Q: The target is a bacterial toxin 46 domain-containing protein from Acinetobacter, possibly just one domain of it: MKIDEKYVQHIKDGRIGNYFAPVGTPANHLGINPAGRVPITFAPVKETEVLKSKAKEIVDTWTDPNKPYPAKGGGTQYFVPNKENLKQVK

The starting binder is a nanobody, numbered sequentially along its chain: EVQLVESGGGLVQPGGSLRLSCAASGYTLSNGVNGWYRQAPGKGREFVAAILDDGSTLYADSVKGRFTISRDNSKNTVYLQMNSLRAEDTAVYYCAAFPYQGGGYDYWGQGTQVTVSS

Predicted starting complex, target first:
Amino acid sequence: MKIDEKYVQHIKDGRIGNYFAPVGTPANHLGINPAGRVPITFAPVKETEVLKSKAKEIVDTWTDPNKPYPAKGGGTQYFVPNKENLKQVK
Amino acid sequence: EVQLVESGGGLVQPGGSLRLSCAASGYTLSNGVNGWYRQAPGKGREFVAAILDDGSTLYADSVKGRFTISRDNSKNTVYLQMNSLRAEDTAVYYCAAFPYQGGGYDYWGQGTQVTVSS
């Protein structure tokens, strides 16, 4: 992760996870149902090594079993081992 | 119910080797990143190694060239081969799973003690 770039996580219930994406990536492209999620922007406070992957297509049947959500996937995602190396920004 | 169970810890001399195992139940490990973290007494938890479903790996600088993470999907188990062990590797080692669709939730094992002592 580059120090002066911004990243997004689509957060439910204020819970920050270890997966981040380039800013502007929609939840749908990350294999994620956007329902109940807020896009929050982060920036690394120091140079951070990560694992890069493409998000898979998935059908979310657990958020609402009566309304399956087909998330397209295909977006770039980064696993950050030490998520505290990223801080929320505007 | 998801459970991660570590095994393979123990007492070993400097320069020795150990192989840690983490068997998962209630969750298929290839559906997210799998990792090893460690915590020495009085210190914070430290990242050790992680593996993606495509076999890509990441290591902390302190263990590069000495430790190898791997996964056997048929056994739903992730491993940490630890070679050339040093006193500073002494810690409780935790297996972790980070589901791609976990909503920020992650799963942790109970830990296995590794002690490197003369």

How does it sit?

A: Every structure and outcome here comes from computation, not from measurement. The binder's Val33 in CDR1 and Phe98 in CDR3 rest against target Tyr19 and Phe79, both making backbone hydrogen bonds to Tyr19. In CDR2, Leu58 lies across target Glu49, Val50, Leu51 and Pro81, while Asp53 forms a salt bridge with target Lys56. Framework residues Tyr37 and Phe47 also meet target Pro81.

Q: Does asparagine in place of the binder's Leu58, with leucine in place of Asp106, raise, lower or preserve binding?

A: It lowers predicted binding sharply. Leu58 covers a largely nonpolar target patch that asparagine probably suits poorly, whereas Asp106 only grazes target Asn18. The design cannot be placed reliably, so its new contacts are unknown. The start remains the parent, on which further mutations are made.

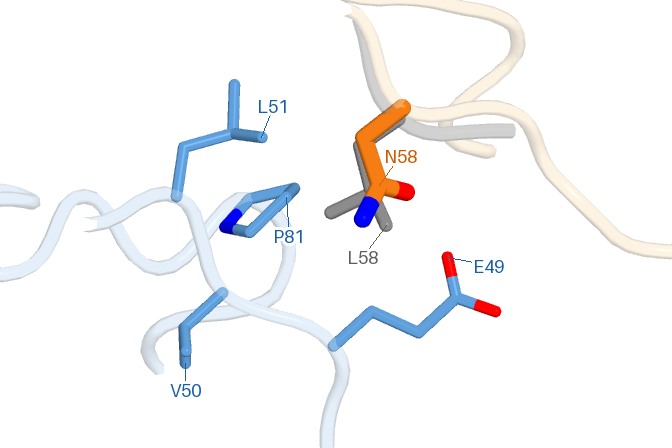
Asparagine (orange) in place of binder Leu58 (gray), with target Glu49, Val50, Leu51 and Pro81 in blue. Throughout, dashed lines are the polar contacts of just the one model drawn; a bond that most other predictions lack is treated as absent in the text.

Q: Do isoleucine in place of Leu52, arginine in place of Leu58 and serine in place of Gly104 weaken or strengthen the association?

A: They are predicted to weaken it. Ile52 keeps target Leu51 but loses Ser53, Arg58 gives up target Val50 and Pro81, and Ser104 finds no lasting partner. Thinner CDR2 packing is a plausible cause.

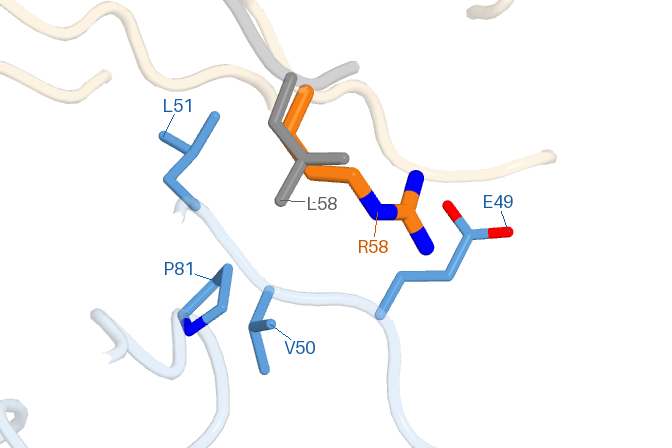
Arginine in place of Leu58, with target Glu49, Val50, Leu51 and Pro81.

Q: Is glutamine in place of Asp53, with tyrosine in place of Leu58, bad news?

A: Yes, modelled binding suffers. Neutral Gln53 loses the salt bridge to target Lys56, and Tyr58 misses target Val50 and Pro81. The bridge from binder Lys64 to target Glu49 also goes, so the blame may be shared.

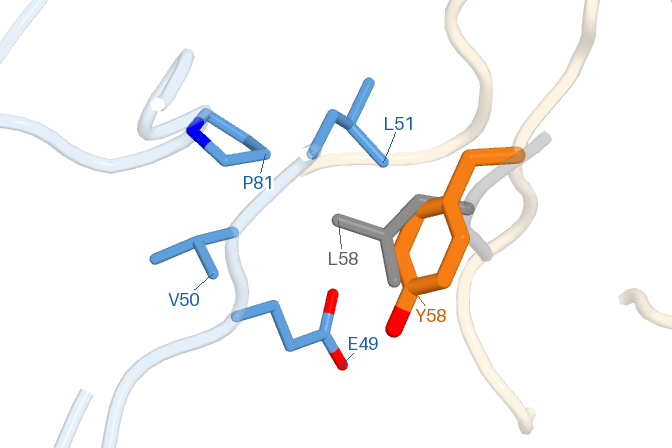
Tyrosine in place of Leu58, with target Glu49, Val50, Leu51 and Pro81.

Q: Is binding lost with glycine in place of Tyr59 and asparagine in place of Tyr100?

A: No, predicted binding is about the same, and the parent stays. Position 59 only brushes target Glu49 either way. Asn100 gives up the ring's packing on target Tyr19, which suggests that contact is dispensable here.

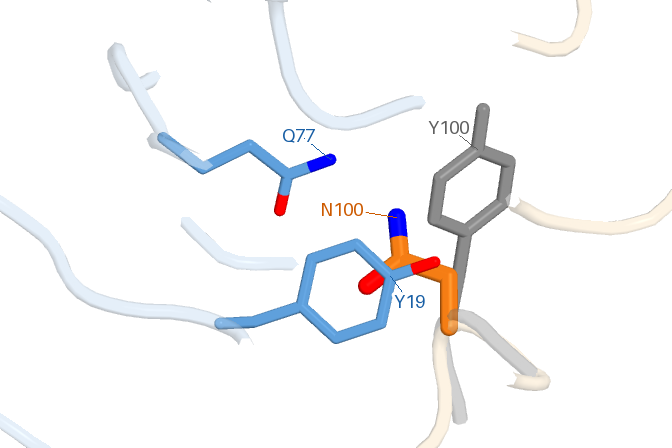
Asparagine in place of Tyr100, with target Tyr19 and Gln77.

Q: Would threonine in place of Val33 and histidine in place of Phe98 be bad for binding?

A: Neither good nor bad, as modelled, and neither is kept. Both retain their backbone hydrogen bonds to target Tyr19, while Thr33 adds a hydrogen bond to that residue and His98 adds one to target Asn18. These gains may be offset by binder Tyr37 losing its bond to target Pro81.

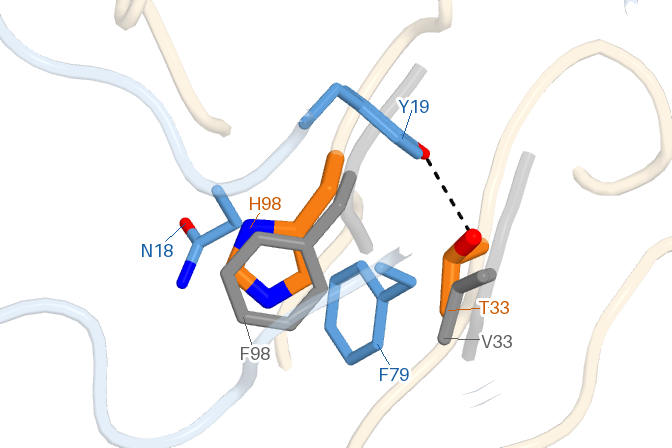
Histidine in place of Phe98 and threonine in place of Val33, with target Asn18, Tyr19 and Phe79.

Q: Up, down or flat: binding with leucine in place of Gly32, serine in place of Leu52 and aspartate in place of Tyr105?

A: Flat in the prediction, so the parent stands. Small Ser52 loses packing on target Leu51 and Ser53, perhaps balanced by a salt bridge from Asp105 to target Arg15. Leu32, like the glycine, hardly reaches target Tyr19.

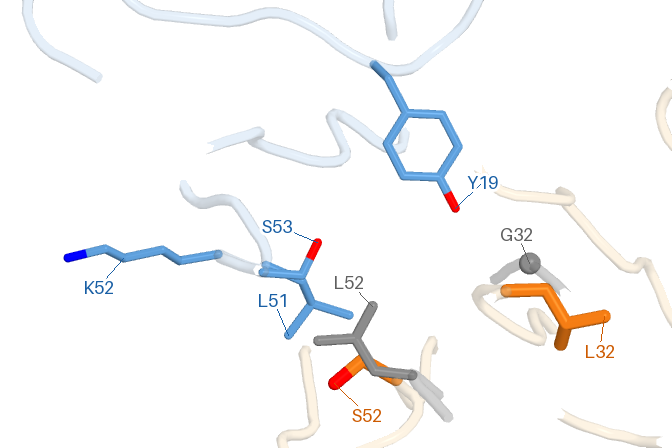
Serine in place of Leu52 and leucine in place of Gly32, with target Tyr19, Leu51 and Ser53.

Q: What do glycine in place of Pro99 and arginine in place of Tyr100 do to binding?

A: They lower predicted binding greatly. Arg100 lies against target Ile58 instead of Tyr19, and binder Val33 and Phe98 both lose their backbone bonds to Tyr19. Exchanging rigid proline for flexible glycine may unsettle the loop that supports those bonds, though the mutations are not separated.

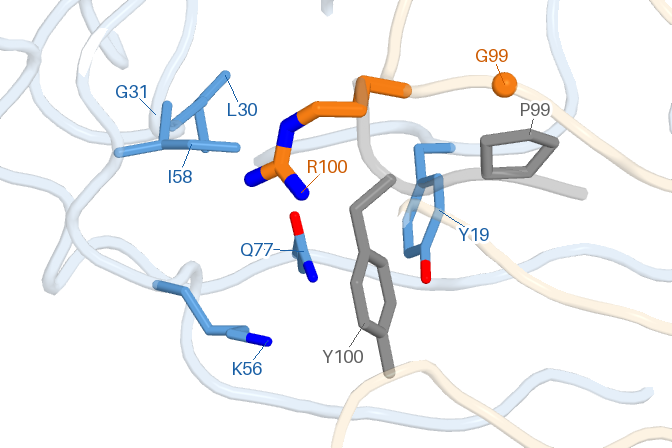
Arginine in place of Tyr100 and glycine in place of Pro99, with target Tyr19, Ile58 and Gln77.

Q: Do asparagine in place of Ser56 and arginine in place of Gly103 weaken or strengthen the association?

A: They strengthen it, as computed, and this design becomes the parent. Arg103 reaches target Trp62, whose aromatic face suits arginine's flat, charged tip, and binder Gly102 gains a backbone hydrogen bond to the same tryptophan. Position 56 stays marginal, though the gain belongs to the pair.

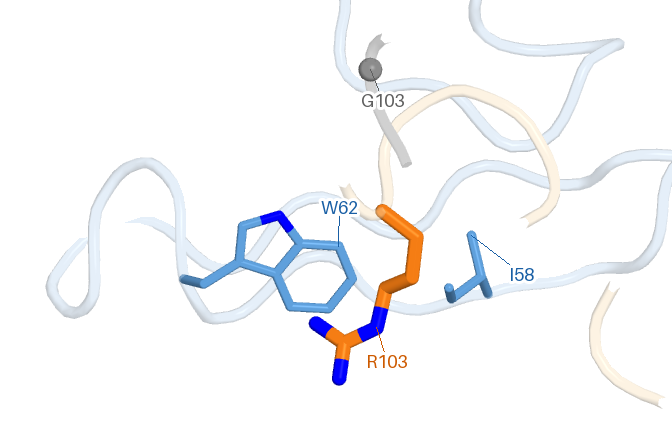
Arginine in place of Gly103, with the old binder laid onto the new pose beside target Ile58 and Trp62.

Q: Is leucine in place of the binder's Ile51, with phenylalanine in place of Leu52, bad news?

A: Yes, predicted binding suffers. Binder position 51 has little contact either way. Phe52 keeps target Ser53 but loses target Leu51, and binder Tyr100 comes off target Tyr19. The ring may fit this strand poorly.

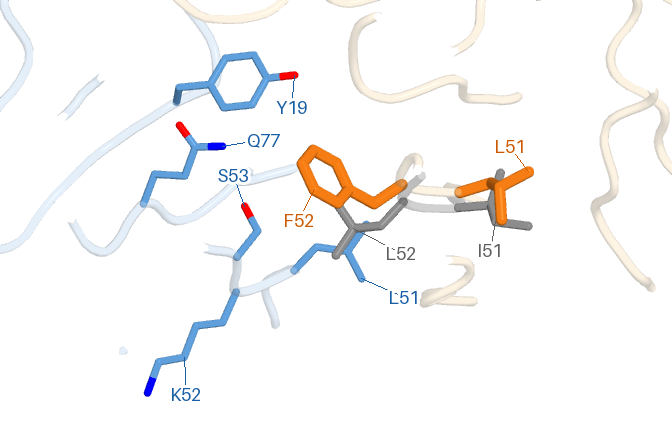
Phenylalanine in place of Leu52 and leucine in place of Ile51, with target Tyr19, Leu51 and Ser53.

Q: Is binding lost with glutamine in place of Leu52, glutamine in place of Gly102 and lysine in place of Tyr105?

A: No, predicted binding rises, and all three pass into the new parent. Gln52 still lies on target Leu51, and its amide adds a hydrogen bond to the backbone of target Lys52. Gln102 trades a backbone bond for packing on target Trp62, joined by Gln101, while Arg103 moves to target Tyr19. Lys105 largely lets go of target Arg15. No single mutation can take the credit.

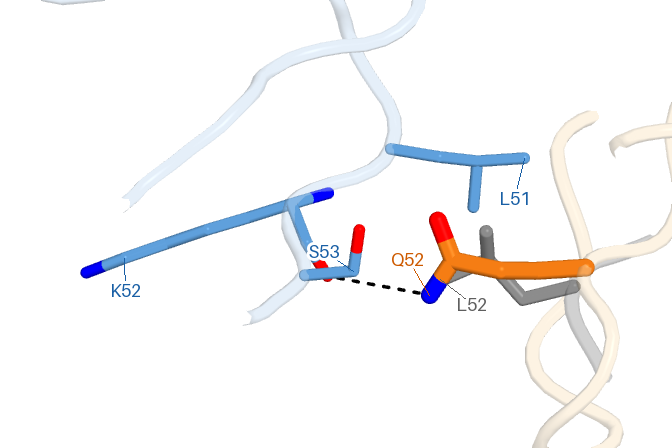
Glutamine in place of Leu52, with target Leu51, Lys52 and Ser53.

Q: Would phenylalanine in place of Leu58 and leucine in place of Gly104 be bad for binding?

A: Yes, according to the prediction. Phe58 is nonpolar yet misses target Val50, so shape may matter too. Leu104 makes no stable contact, and nearby Arg103 leaves target Tyr19 and Leu30 for Trp62, which binder Gln102 loses.

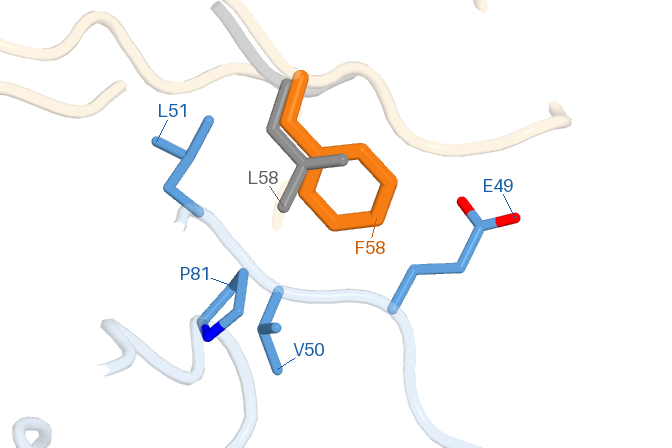
Phenylalanine in place of Leu58, with target Glu49, Val50, Leu51 and Pro81.

Q: Up, down or flat: isoleucine in place of Phe98 and phenylalanine in place of Arg103?

A: Down, as modelled. Ile98 keeps the old contacts. Phe103 cannot make arginine's hydrogen bonds to target Gln77 and the Leu30 backbone, and settles on target Lys56 and Ile58. Binder Gln101 and Gln102 both leave target Trp62. This rearrangement probably contributes to the loss.

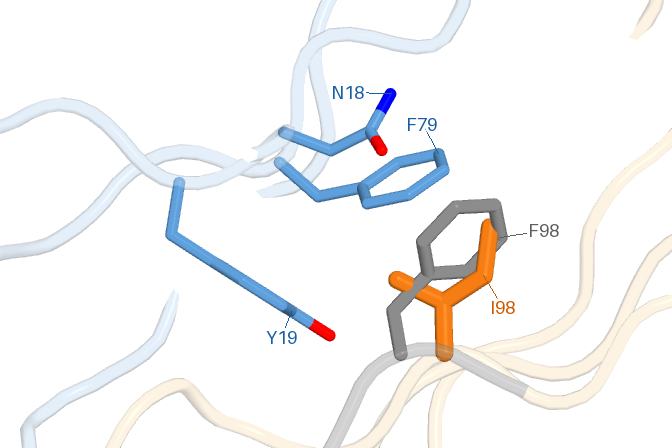
Isoleucine in place of Phe98, with target Asn18, Tyr19 and Phe79.

Q: Do tyrosine in place of Phe98 and glutamate in place of Tyr100 raise, lower or preserve binding?

A: They lower computed binding. Tyr98 keeps the same partners, while Glu100 swaps packing on target Tyr19 for a hydrogen bond to target Gln77. Partly burying a charge or a hydroxyl could be costly, but the contacts do not settle it.

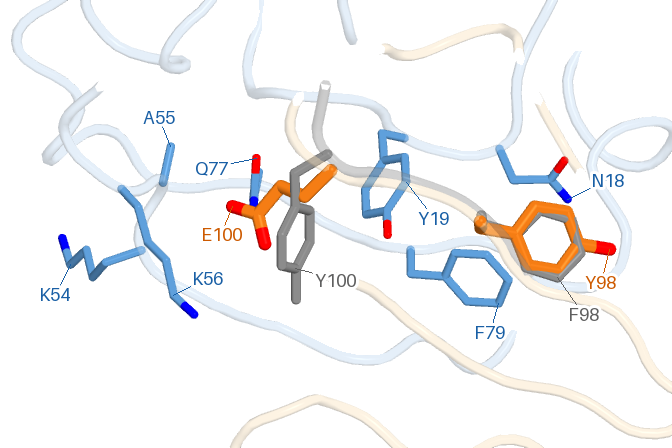
Tyrosine in place of Phe98 and glutamate in place of Tyr100, with target Asn18, Tyr19, Gln77 and Phe79.

Q: Is the association weaker or stronger with threonine in place of Val33, arginine in place of Tyr100 and tyrosine in place of Gln102?

A: Weaker in the prediction. Thr33 adds a hydrogen bond to target Tyr19, and Arg100 bonds to target Ser53 and Gln77. However, Tyr102 leaves target Trp62 for Arg15 and Arg37, and binder Arg103 loses target Tyr19, Leu30 and Ile32. The new bonds apparently fail to compensate.

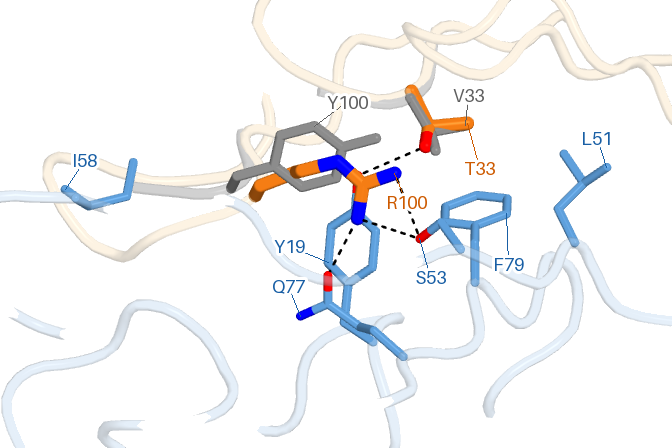
Threonine in place of Val33 and arginine in place of Tyr100, with target Tyr19, Ser53, Gln77 and Phe79.

Q: Are valine in place of Gln52, arginine in place of Leu58 and aspartate in place of Lys105 bad news?

A: Yes, expected binding suffers badly. Short Val52 loses glutamine's packing and hydrogen bond. Arg58 bonds to the backbone of target Val50 but no longer packs against it or Pro81. Asp105 pairs with target Arg15, yet binder Gln101 and Gln102 slip off target Trp62. The losses probably add up.

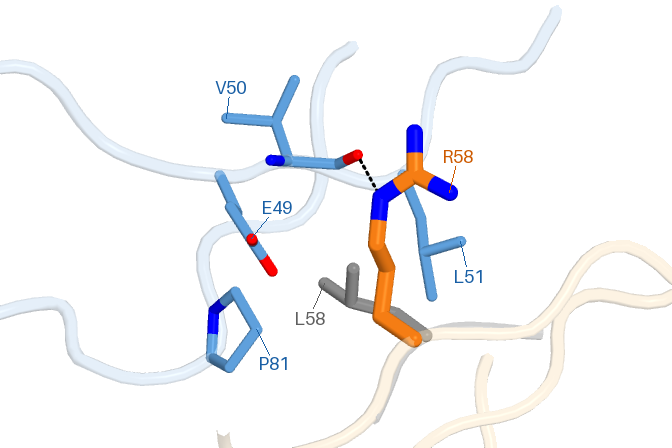
Arginine in place of Leu58, with target Glu49, Val50, Leu51 and Pro81.

Q: Is binding lost with lysine in place of Leu58 and tyrosine in place of Gln102?

A: Yes, predicted binding declines. Lys58 loses target Glu49 and Pro81, forming no salt bridge despite its charge. Tyr102 abandons target Trp62, and binder Arg103 again shifts there from its former site. Either mutation could be responsible.

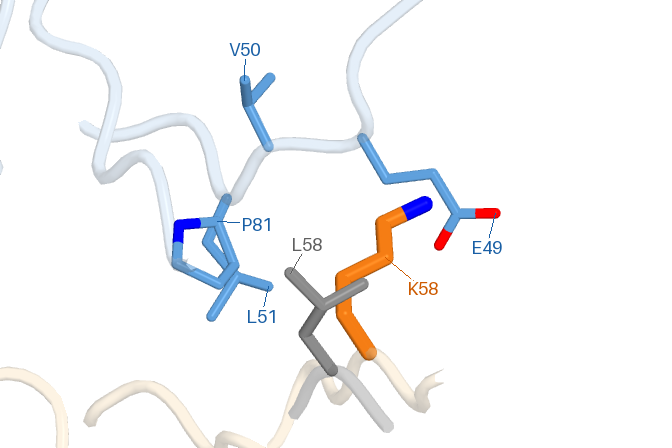
Lysine in place of Leu58, with target Glu49, Val50, Leu51 and Pro81.

Q: Which design is best overall?

A: The parent carrying Gln52, Asn56, Gln102, Arg103 and Lys105. It is predicted to bind better than the start, with a confidently modelled interface: EVQLVESGGGLVQPGGSLRLSCAASGYTLSNGVNGWYRQAPGKGREFVAAIQDDGNTLYADSVKGRFTISRDNSKNTVYLQMNSLRAEDTAVYYCAAFPYQQRGKDYWGQGTQVTVSS

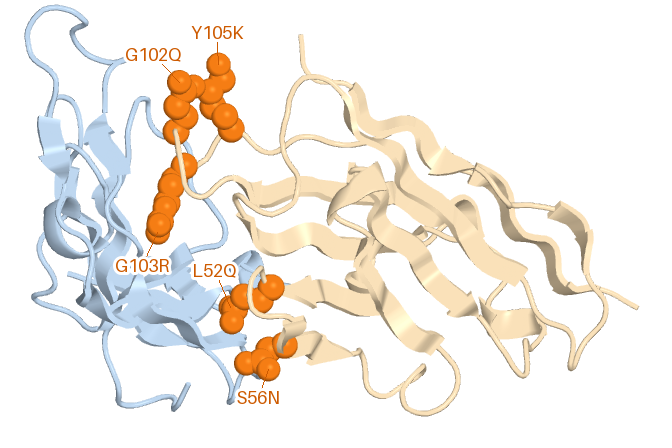
The final complex, with the target pale blue, the binder pale orange and side chains that differ from the start as orange spheres.

Q: What does this target want from a binder?

A: The predictions favor keeping the backbone bonds from binder positions 33 and 98 to target Tyr19, with side chains that cover target Phe79. Valine and phenylalanine serve, as do threonine and histidine together. They favor leucine at binder position 58: every design replacing it fares worse, though always alongside other mutations. The best design also keeps Asp53 and Lys64 paired with target Lys56 and Glu49, and uses Gln52 to both pack and hydrogen-bond along a target strand.

In CDR3, the predictions favor long polar side chains: Gln101 and Gln102 against target Trp62, and Arg103 reaching target Tyr19, Leu30, Ile32 and Gln77. They argue against combinations that loosen the loop around Pro99, put a charge at position 100, or buy a new hydrogen bond or salt bridge at the cost of this CDR3 arrangement.